Researcher: The target is a bacterial ester cyclase.

Target sequence: MTRDRLAERYRAYIDCLNRQDWARLGDFVHDRVRYNDVQIGLDGYLRMLEGDFLAIPDLRFEIERLLVDPPGVACRLHFDCTPSGRLFGIPVNGQRVRFAENVFYEFEDERIAGVWSVIDKAAVAAQVQVAPPSS

Starting minibinder: MSDEELSEAFSELMEYMAENPPEIFLDLFAKFQRENGMFMFSDLETLRKFFAFLEENPEVAELLRKVLER

Here is the predicted structure of the unmutated complex.
């Protein structure tokens, strides 16, 4: 797969996520996908994403930086969203937050087979003022 | 549990969950995900918390042992 074709495929994958087109997710994600060295499989991947969109109705994946070197993709994703409750265990409580994810992908047969993700959880914590516990 | 054992255990659990998972597993999975947010399996520490959370329910803990033992 050429660099340009892989970049186009990755952007199509992100579009699929933003449309919540779960019926087509398997076109982009390998059945045995590994996420941070854990084989969560396509179904685990789907359940994770469905849950995220339910918890964050305005969730949107925005590509900020994209580097492609087949079969690999490196991406910096930007999020600007309003989680209804907790995010990464932090009580966001409907506050709008902005944070990034830096992620590496490895493709097999035009499908994502490996994902290595680091999310800037500290950025979320810094934006959220946690109310003191009541005594 | 070692990092490798934890990763394998989660993989086996997700394969079990892919078919007809019991409602109690779905409820606990959704509860944990809501409390920990998107991409909740992004690191092994969160995964350890998930298994500890499941083991707090004796019925689920027993089922988990059966799934992982074969």
């Amino acid at each position: 797969m050429t660099r340009d074709r892989l970049a186009e495929r990755y952007r199509a994958y992100i579009d699929c996520l933003n449309r919540q087109d779960w019926a087509r997710l398997g076109d982009f994600v390998h059945d045995r996908v590994r996420y941070n060295d854990v084989q969560i499989g396509l179904d685990g991947y789907l359940r994770m994403l469905e849950g995220d969109f339910l918890a964050i109705p305005d969730l949107r994946f925005e590509i900020e930086r994209l580097l492609v070197d087949p079969p690999g993709v490196a991406c910096r994703l930007h999020f600007d969203c309003t989680p209804s409750g907790r995010l990464f265990g932090i009580p966001v409580n409907g506050q709008r937050v902005r944070f990034a994810e830096n992620v590496f992908y490895e493709f097999e047969d035009e499908r994502i087979a490996g994902v290595w993700s680091v999310i800037d959880k500290a950025a979320v914590a810094a934006q959220v003022q946690v109310a003191p516990p009541s005594s | 549990m070692s990092d490798e054992e934890l990763s394998e255990a989660f993989s086996e659990l997700m394969e079990y969950m892919a078919e007809n998972p019991p409602e109690i597993f779905l409820d606990l999975f959704a509860k944990f995900q809501r409390e920990n947010g998107m991409f909740m399996f992004s690191d092994l520490e969160t995964l350890r918390k998930f298994f500890a959370f499941l083991e707090e329910n004796p019925e689920v803990a027993e089922l988990l042992r059966k799934v992982l033992e074969r």

Modeller: All structures and binding effects here are computed rather than measured.

Researcher: Might changing the binder's D to Y at position 43 and L to M at position 47 weaken binding? Neither has assignable contacts, as the starting design has no reliable placement.

Modeller: Yes, poorer binding is expected. These loop and helix 3 changes leave the placement uncertain, so contacts offer no explanation.

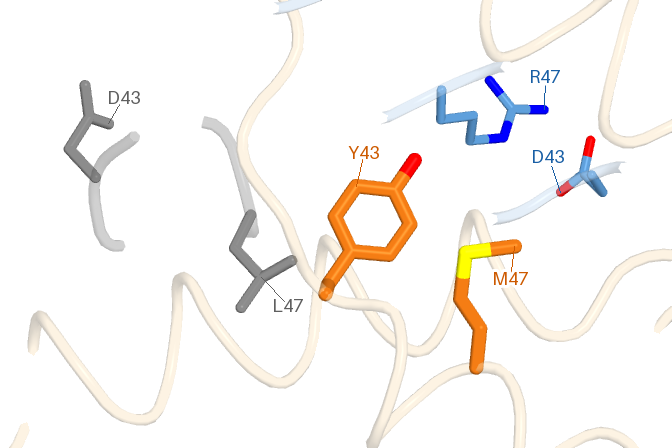
D to Y at position 43 and L to M at position 47 are overlaid near target D43 and R47, with old side chains gray, new ones orange and target residues blue. Each close-up shows one of several predicted models, with close polar atoms joined by dashes; only those that persist from model to model count as bonds in the text.

Researcher: Does A to K at position 18, a helix 1 site without known partners, outperform the baseline?

Modeller: No, it is predicted to underperform, and where the lysine would sit is unclear.

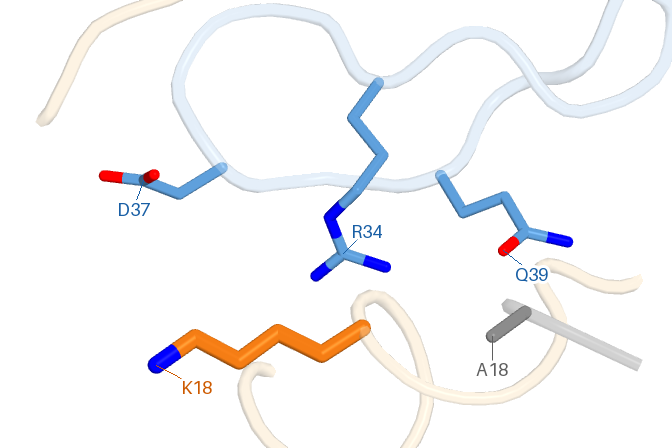
A to K at position 18 is overlaid near target R34, D37 and Q39.

Researcher: Suppose A to L at position 18 comes with M to H at position 38, an equally unplaced loop site. What happens?

Modeller: Binding would probably weaken, again without a dependable structure to say why.

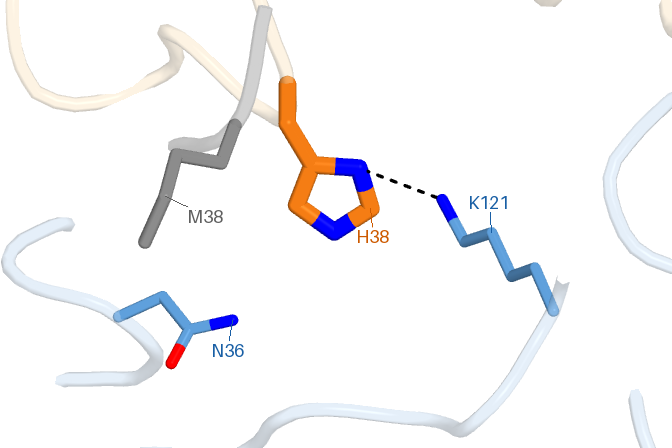
M to H at position 38 is overlaid near target N36 and K121.

Researcher: Is it favourable to combine A to R at position 18 with two loop changes, G to A at position 37 and S to T at position 42?

Modeller: Unfavourable, by prediction, with docking unresolved before and after. All three variants enlarging binder A18 fare worse, though only the lysine is tested alone.

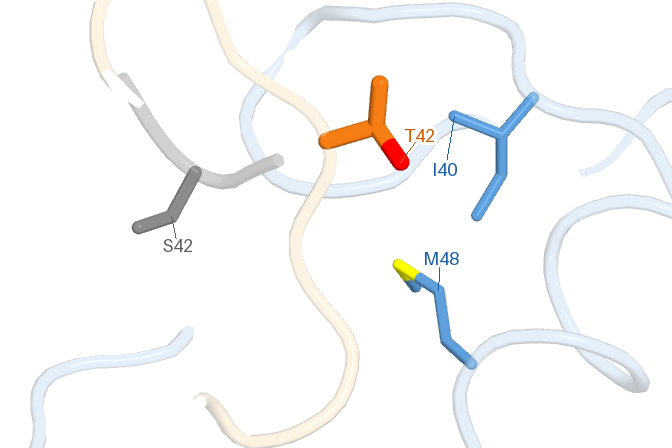
S to T at position 42 is overlaid near target I40 and M48.

Researcher: Might M to F at position 40, in the unplaced loop, bind more poorly?

Modeller: No, predicted binding is similar. The aromatic ring alone does not settle the binder.

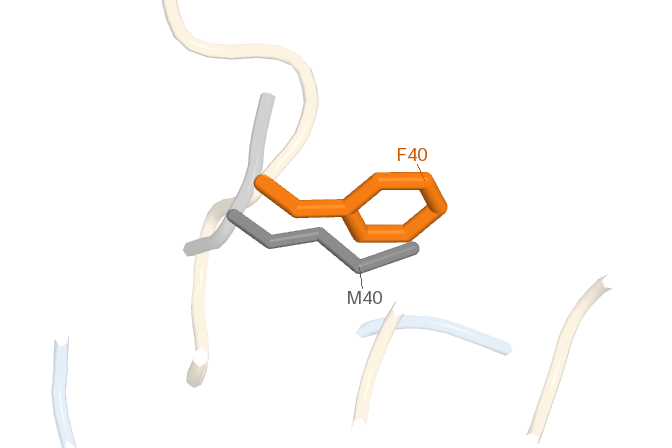
M to F at position 40 appears with no target residue nearby.

Researcher: Does E to I at position 15, in helix 1 and also without defined contacts, beat the baseline?

Modeller: No, they are expected to perform alike. Trading charge for a hydrophobic group establishes no clear interface.

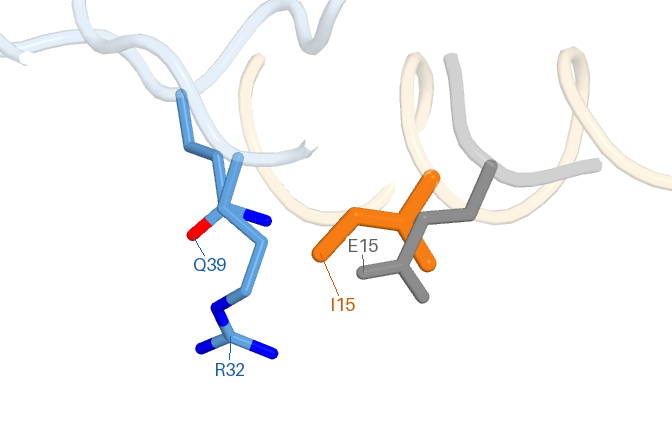
E to I at position 15 appears with target R32 and Q39.

Researcher: Suppose helix 1 takes E to K at position 12, and helix 2 takes R to K at position 34. What follows?

Modeller: Probably little difference in predicted binding. Neither design docks convincingly, and the starting sequence remains the baseline.

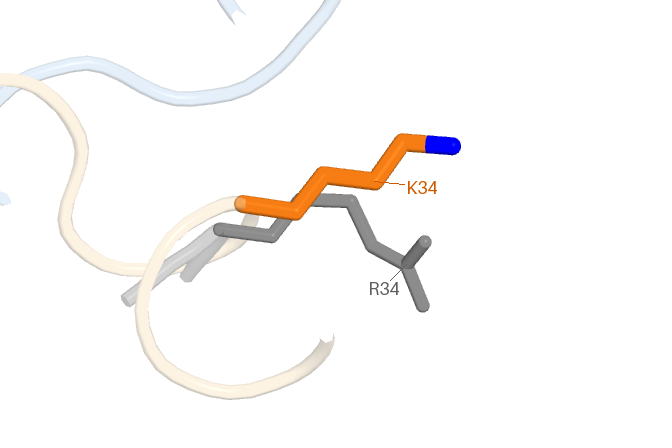
R to K at position 34 appears with no target residue nearby.

Researcher: Are N to Y at position 36, M to G at position 38 and M to F at position 40 favourable together? These helix 2 and loop sites have no established partners.

Modeller: Favourable, in the prediction, and this becomes the baseline. Binder Y36 packs against target F88 and G89, forms backbone-to-backbone hydrogen bonds with both, and hydrogen-bonds to target K121. Binder G38 grazes target D52, A55, L87 and F88, while binder F40 brushes target M48 and D52. The tyrosine may anchor while glycine lets the loop bend, but no single change can take the credit.

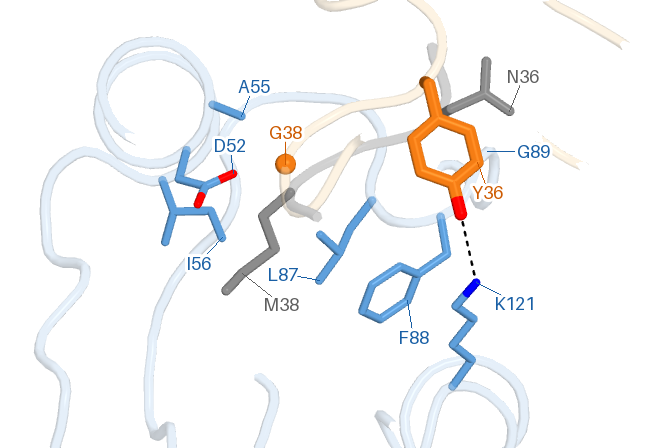
M to G at position 38 and N to Y at position 36 appear with target D52, F88, G89 and K121.

Researcher: Might L to E at position 26 weaken binding? This helix 2 leucine only skims target R47.

Modeller: No, it is predicted to bind better, and is kept. Binder E26 forms a salt bridge with target R47, whose positive charge presumably suits a carboxylate better than a hydrocarbon.

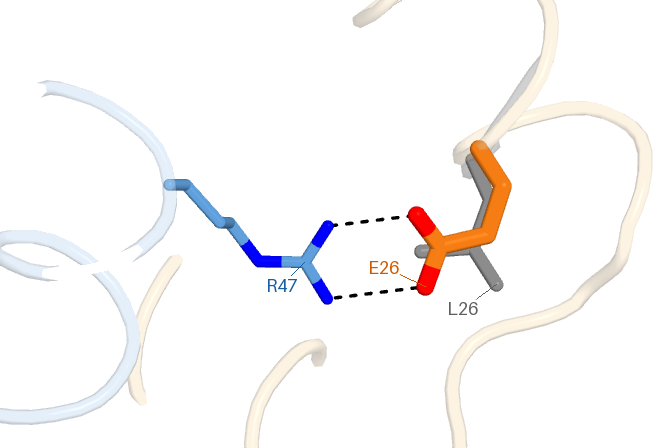
L to E at position 26 appears with target R47.

Researcher: Does Y to R at position 36 outperform the baseline? The tyrosine rests on target F88 and hydrogen-bonds to target K121 and the F88 and G89 backbone.

Modeller: No, predicted binding is far worse, and the binder loses its defined placement. Arginine could make the same backbone bonds, so the side chain likely matters: the ring is gone, and a positive charge may repel target K121.

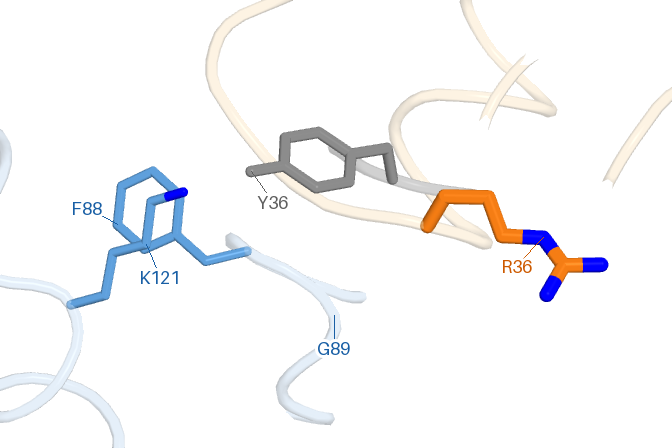
Y to R at position 36 appears with target F88, G89 and K121.

Researcher: Suppose R to Q at position 34 accompanies F to S at position 41. The arginine grazes target R86, and the loop phenylalanine lies against target Y35, I40, G44 and M48. What happens?

Modeller: Binding is expected to weaken greatly, with no reliable docking. Small, polar serine probably cannot cover that hydrophobic patch, although the two changes are not separated.

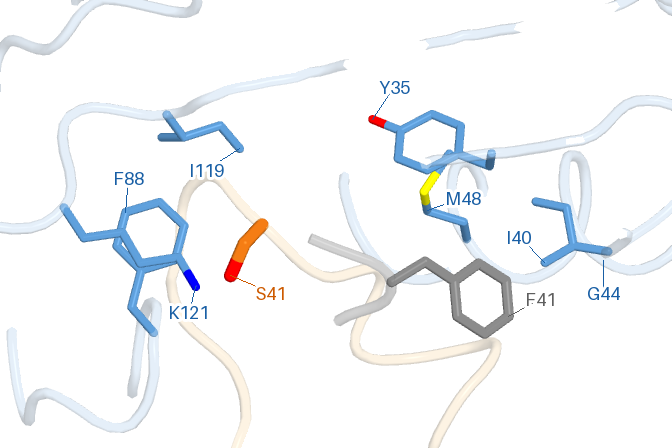
F to S at position 41 is overlaid on the earlier pose near target Y35, I40, G44 and M48.

Researcher: Are M to L at position 14, Y to M at position 36 and F to K at position 41 favourable? In helix 1, binder M14 touches target I40, while both aromatics have the contacts just described.

Modeller: Strongly unfavourable, as modelled, and the placement becomes uncertain. Losing both rings and bringing charge to a hydrophobic patch are plausible causes.

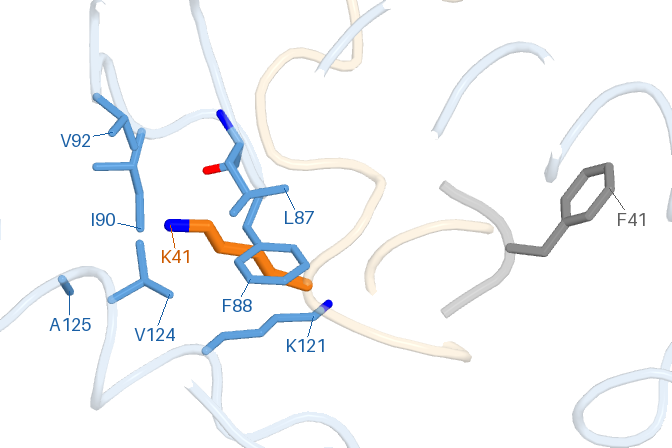
F to K at position 41 is overlaid on the earlier pose near target L87, F88 and K121.

Researcher: Might S to K at position 7 with A to K at position 30 bind more poorly? The helix 1 serine hydrogen-bonds to the backbone of target D37; the helix 2 alanine has no consistent partner.

Modeller: No, better binding is expected, and both carry forward. Binder K7 lies along target D37 and V38 and forms a salt bridge with D37, while binder K30 finds no lasting contact. Elsewhere, binder M17 gains packing with target R47, and binder F41 loses it with target G44. The charge pair may explain the gain, but it is not isolated.

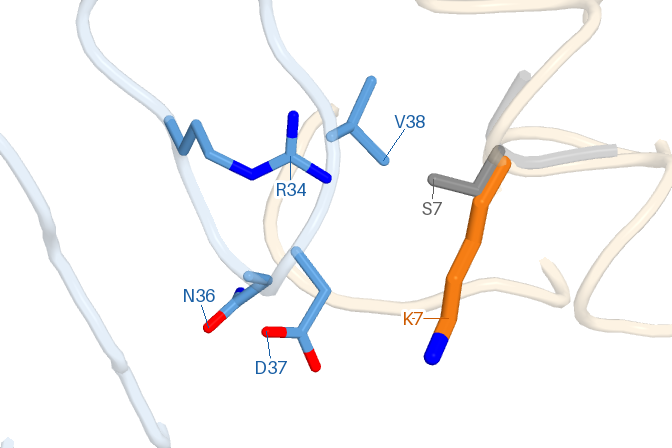
S to K at position 7 appears with target D37 and V38.

Researcher: Does Y to R at position 36 with F to Q at position 41 beat this baseline? The tyrosine pairs backbones with target F88 and G89. The phenylalanine covers target Y35, I40 and M48, and its backbone hydrogen-bonds to target N36.

Modeller: No, it is predicted to fall far short, with no trustworthy placement. This fits the inference that polar side chains substitute poorly for these rings.

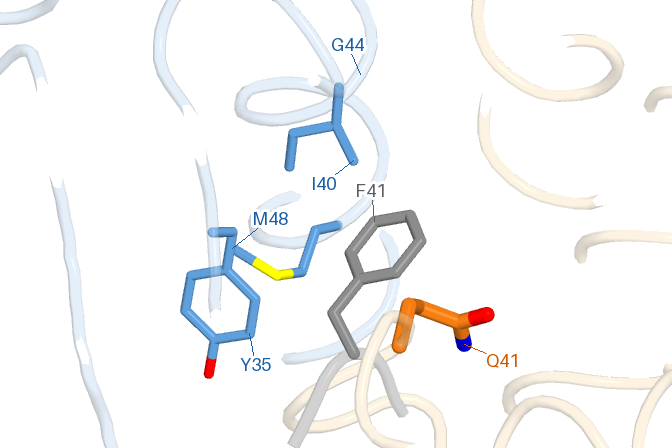
F to Q at position 41 appears with target Y35, I40, G44 and M48.

Researcher: Suppose M to W at position 14 joins S to F at position 42. The methionine contacts target I40; the loop serine hydrogen-bonds to target K121 and, through its backbone, target N36. What follows?

Modeller: Predicted binding weakens sharply. Binder W14 hydrogen-bonds to the target I40 backbone and presses against target I40, G44 and R47. Binder F42 meets target Y35, I40 and M48, the patch binder F41 uses. Binder M17 loses its packing and hydrogen bond with target R47, and binder F41 its bond to target N36. The added bulk seems to displace useful contacts.

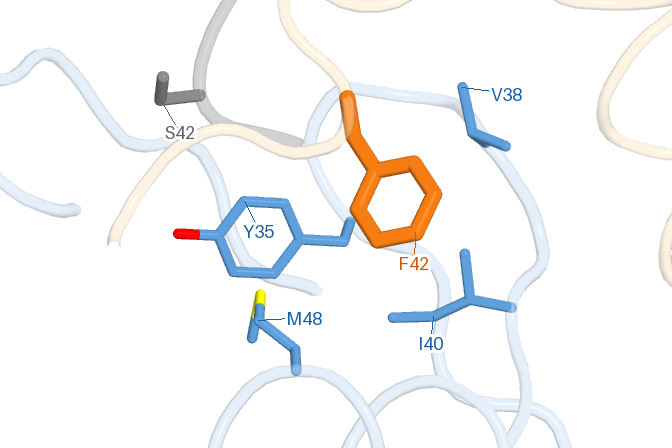
S to F at position 42 is overlaid near target Y35, V38, I40 and M48.

Researcher: Are F to M at position 10 and Q to A at position 33 favourable? The helix 1 phenylalanine hardly reaches target V38; the helix 2 glutamine hydrogen-bonds to the target R47 backbone.

Modeller: Favourable, by prediction, and both join the baseline. Binder M10 packs against target V38, binder A33 against target G51, and binder K30 now against target L54. Flexible methionine and small alanine may let the helices fit more closely, though their shares are unknown.

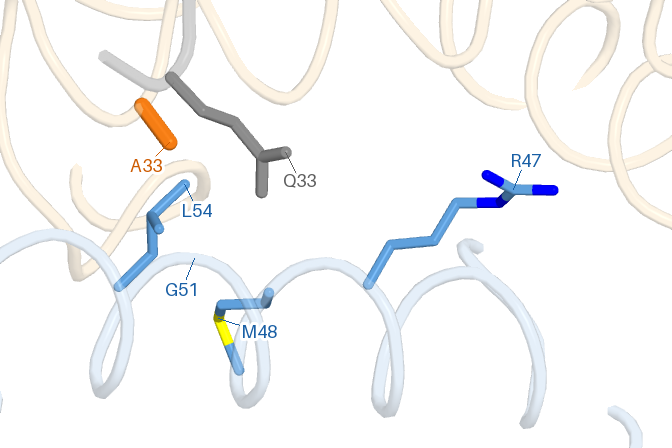
Q to A at position 33 appears with target R47, M48, G51 and L54.

Researcher: Might A to N at position 18 weaken binding? The alanine now rests against target D43.

Modeller: No, modelled binding is similar, so the baseline stays. Binder N18 keeps that contact and hydrogen-bonds to target R47 and the target I40 backbone. Binder E35 gains a salt bridge with target R86, while binder S11 loses packing with target Q39. The new polar bonds may only repay the cost of shedding water.

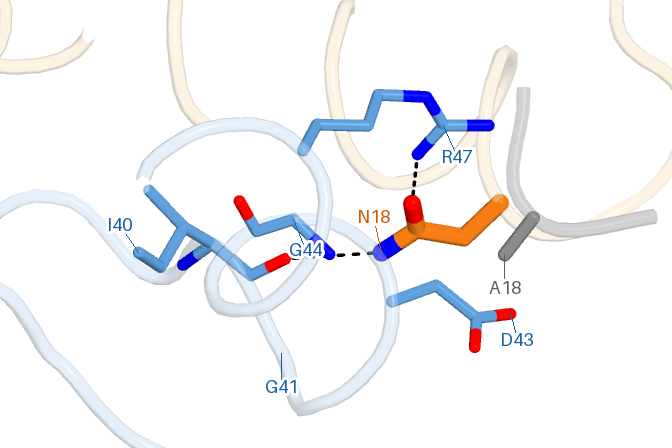
A to N at position 18 appears with target I40, D43 and R47.

Researcher: Which design is best overall?

Modeller: The one carrying K7, M10, E26, K30, A33, Y36, G38 and F40. It has a confidently modelled interface and is predicted to bind far better than the start.

Final sequence: MSDEELKEAMSELMEYMAENPPEIFEDLFKKFAREYGGFFFSDLETLRKFFAFLEENPEVAELLRKVLER

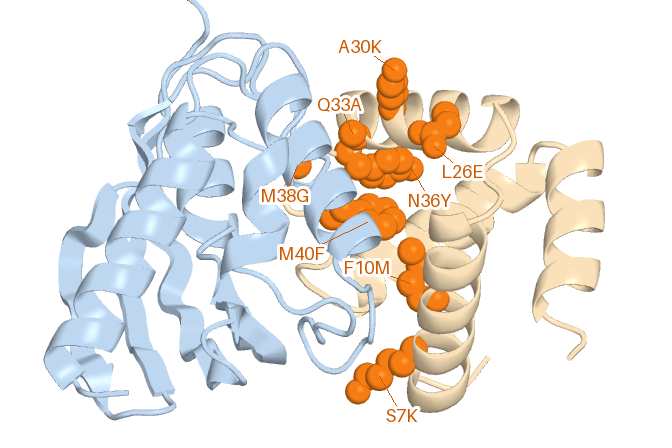
The final complex shows the target pale blue and the binder pale orange, with side chains that differ from the start as orange spheres.

Researcher: What does this target want from a binder?

Modeller: The predictions favour aromatics at binder positions 36 and 41: tyrosine beside target F88 and G89, and phenylalanine over target Y35, I40 and M48. Only the tyrosine is tested alone. Binder F39, never varied, packs against target D52, L87, F88 and I119.

Around these, they favour complementary charges, pairing binder E26, K7 and D43 with target R47, D37 and K121 respectively. Modest or flexible side chains appear to complete the fit: methionines at binder positions 10, 14 and 17, alanine at 33, and a hydrogen-bonding serine at 42.

They disfavour arginine at binder position 36 and, judging from combined changes, polar residues at 41 or large rings at 14 and 42 together. Extra hydrogen bonds alone do not guarantee better predicted binding.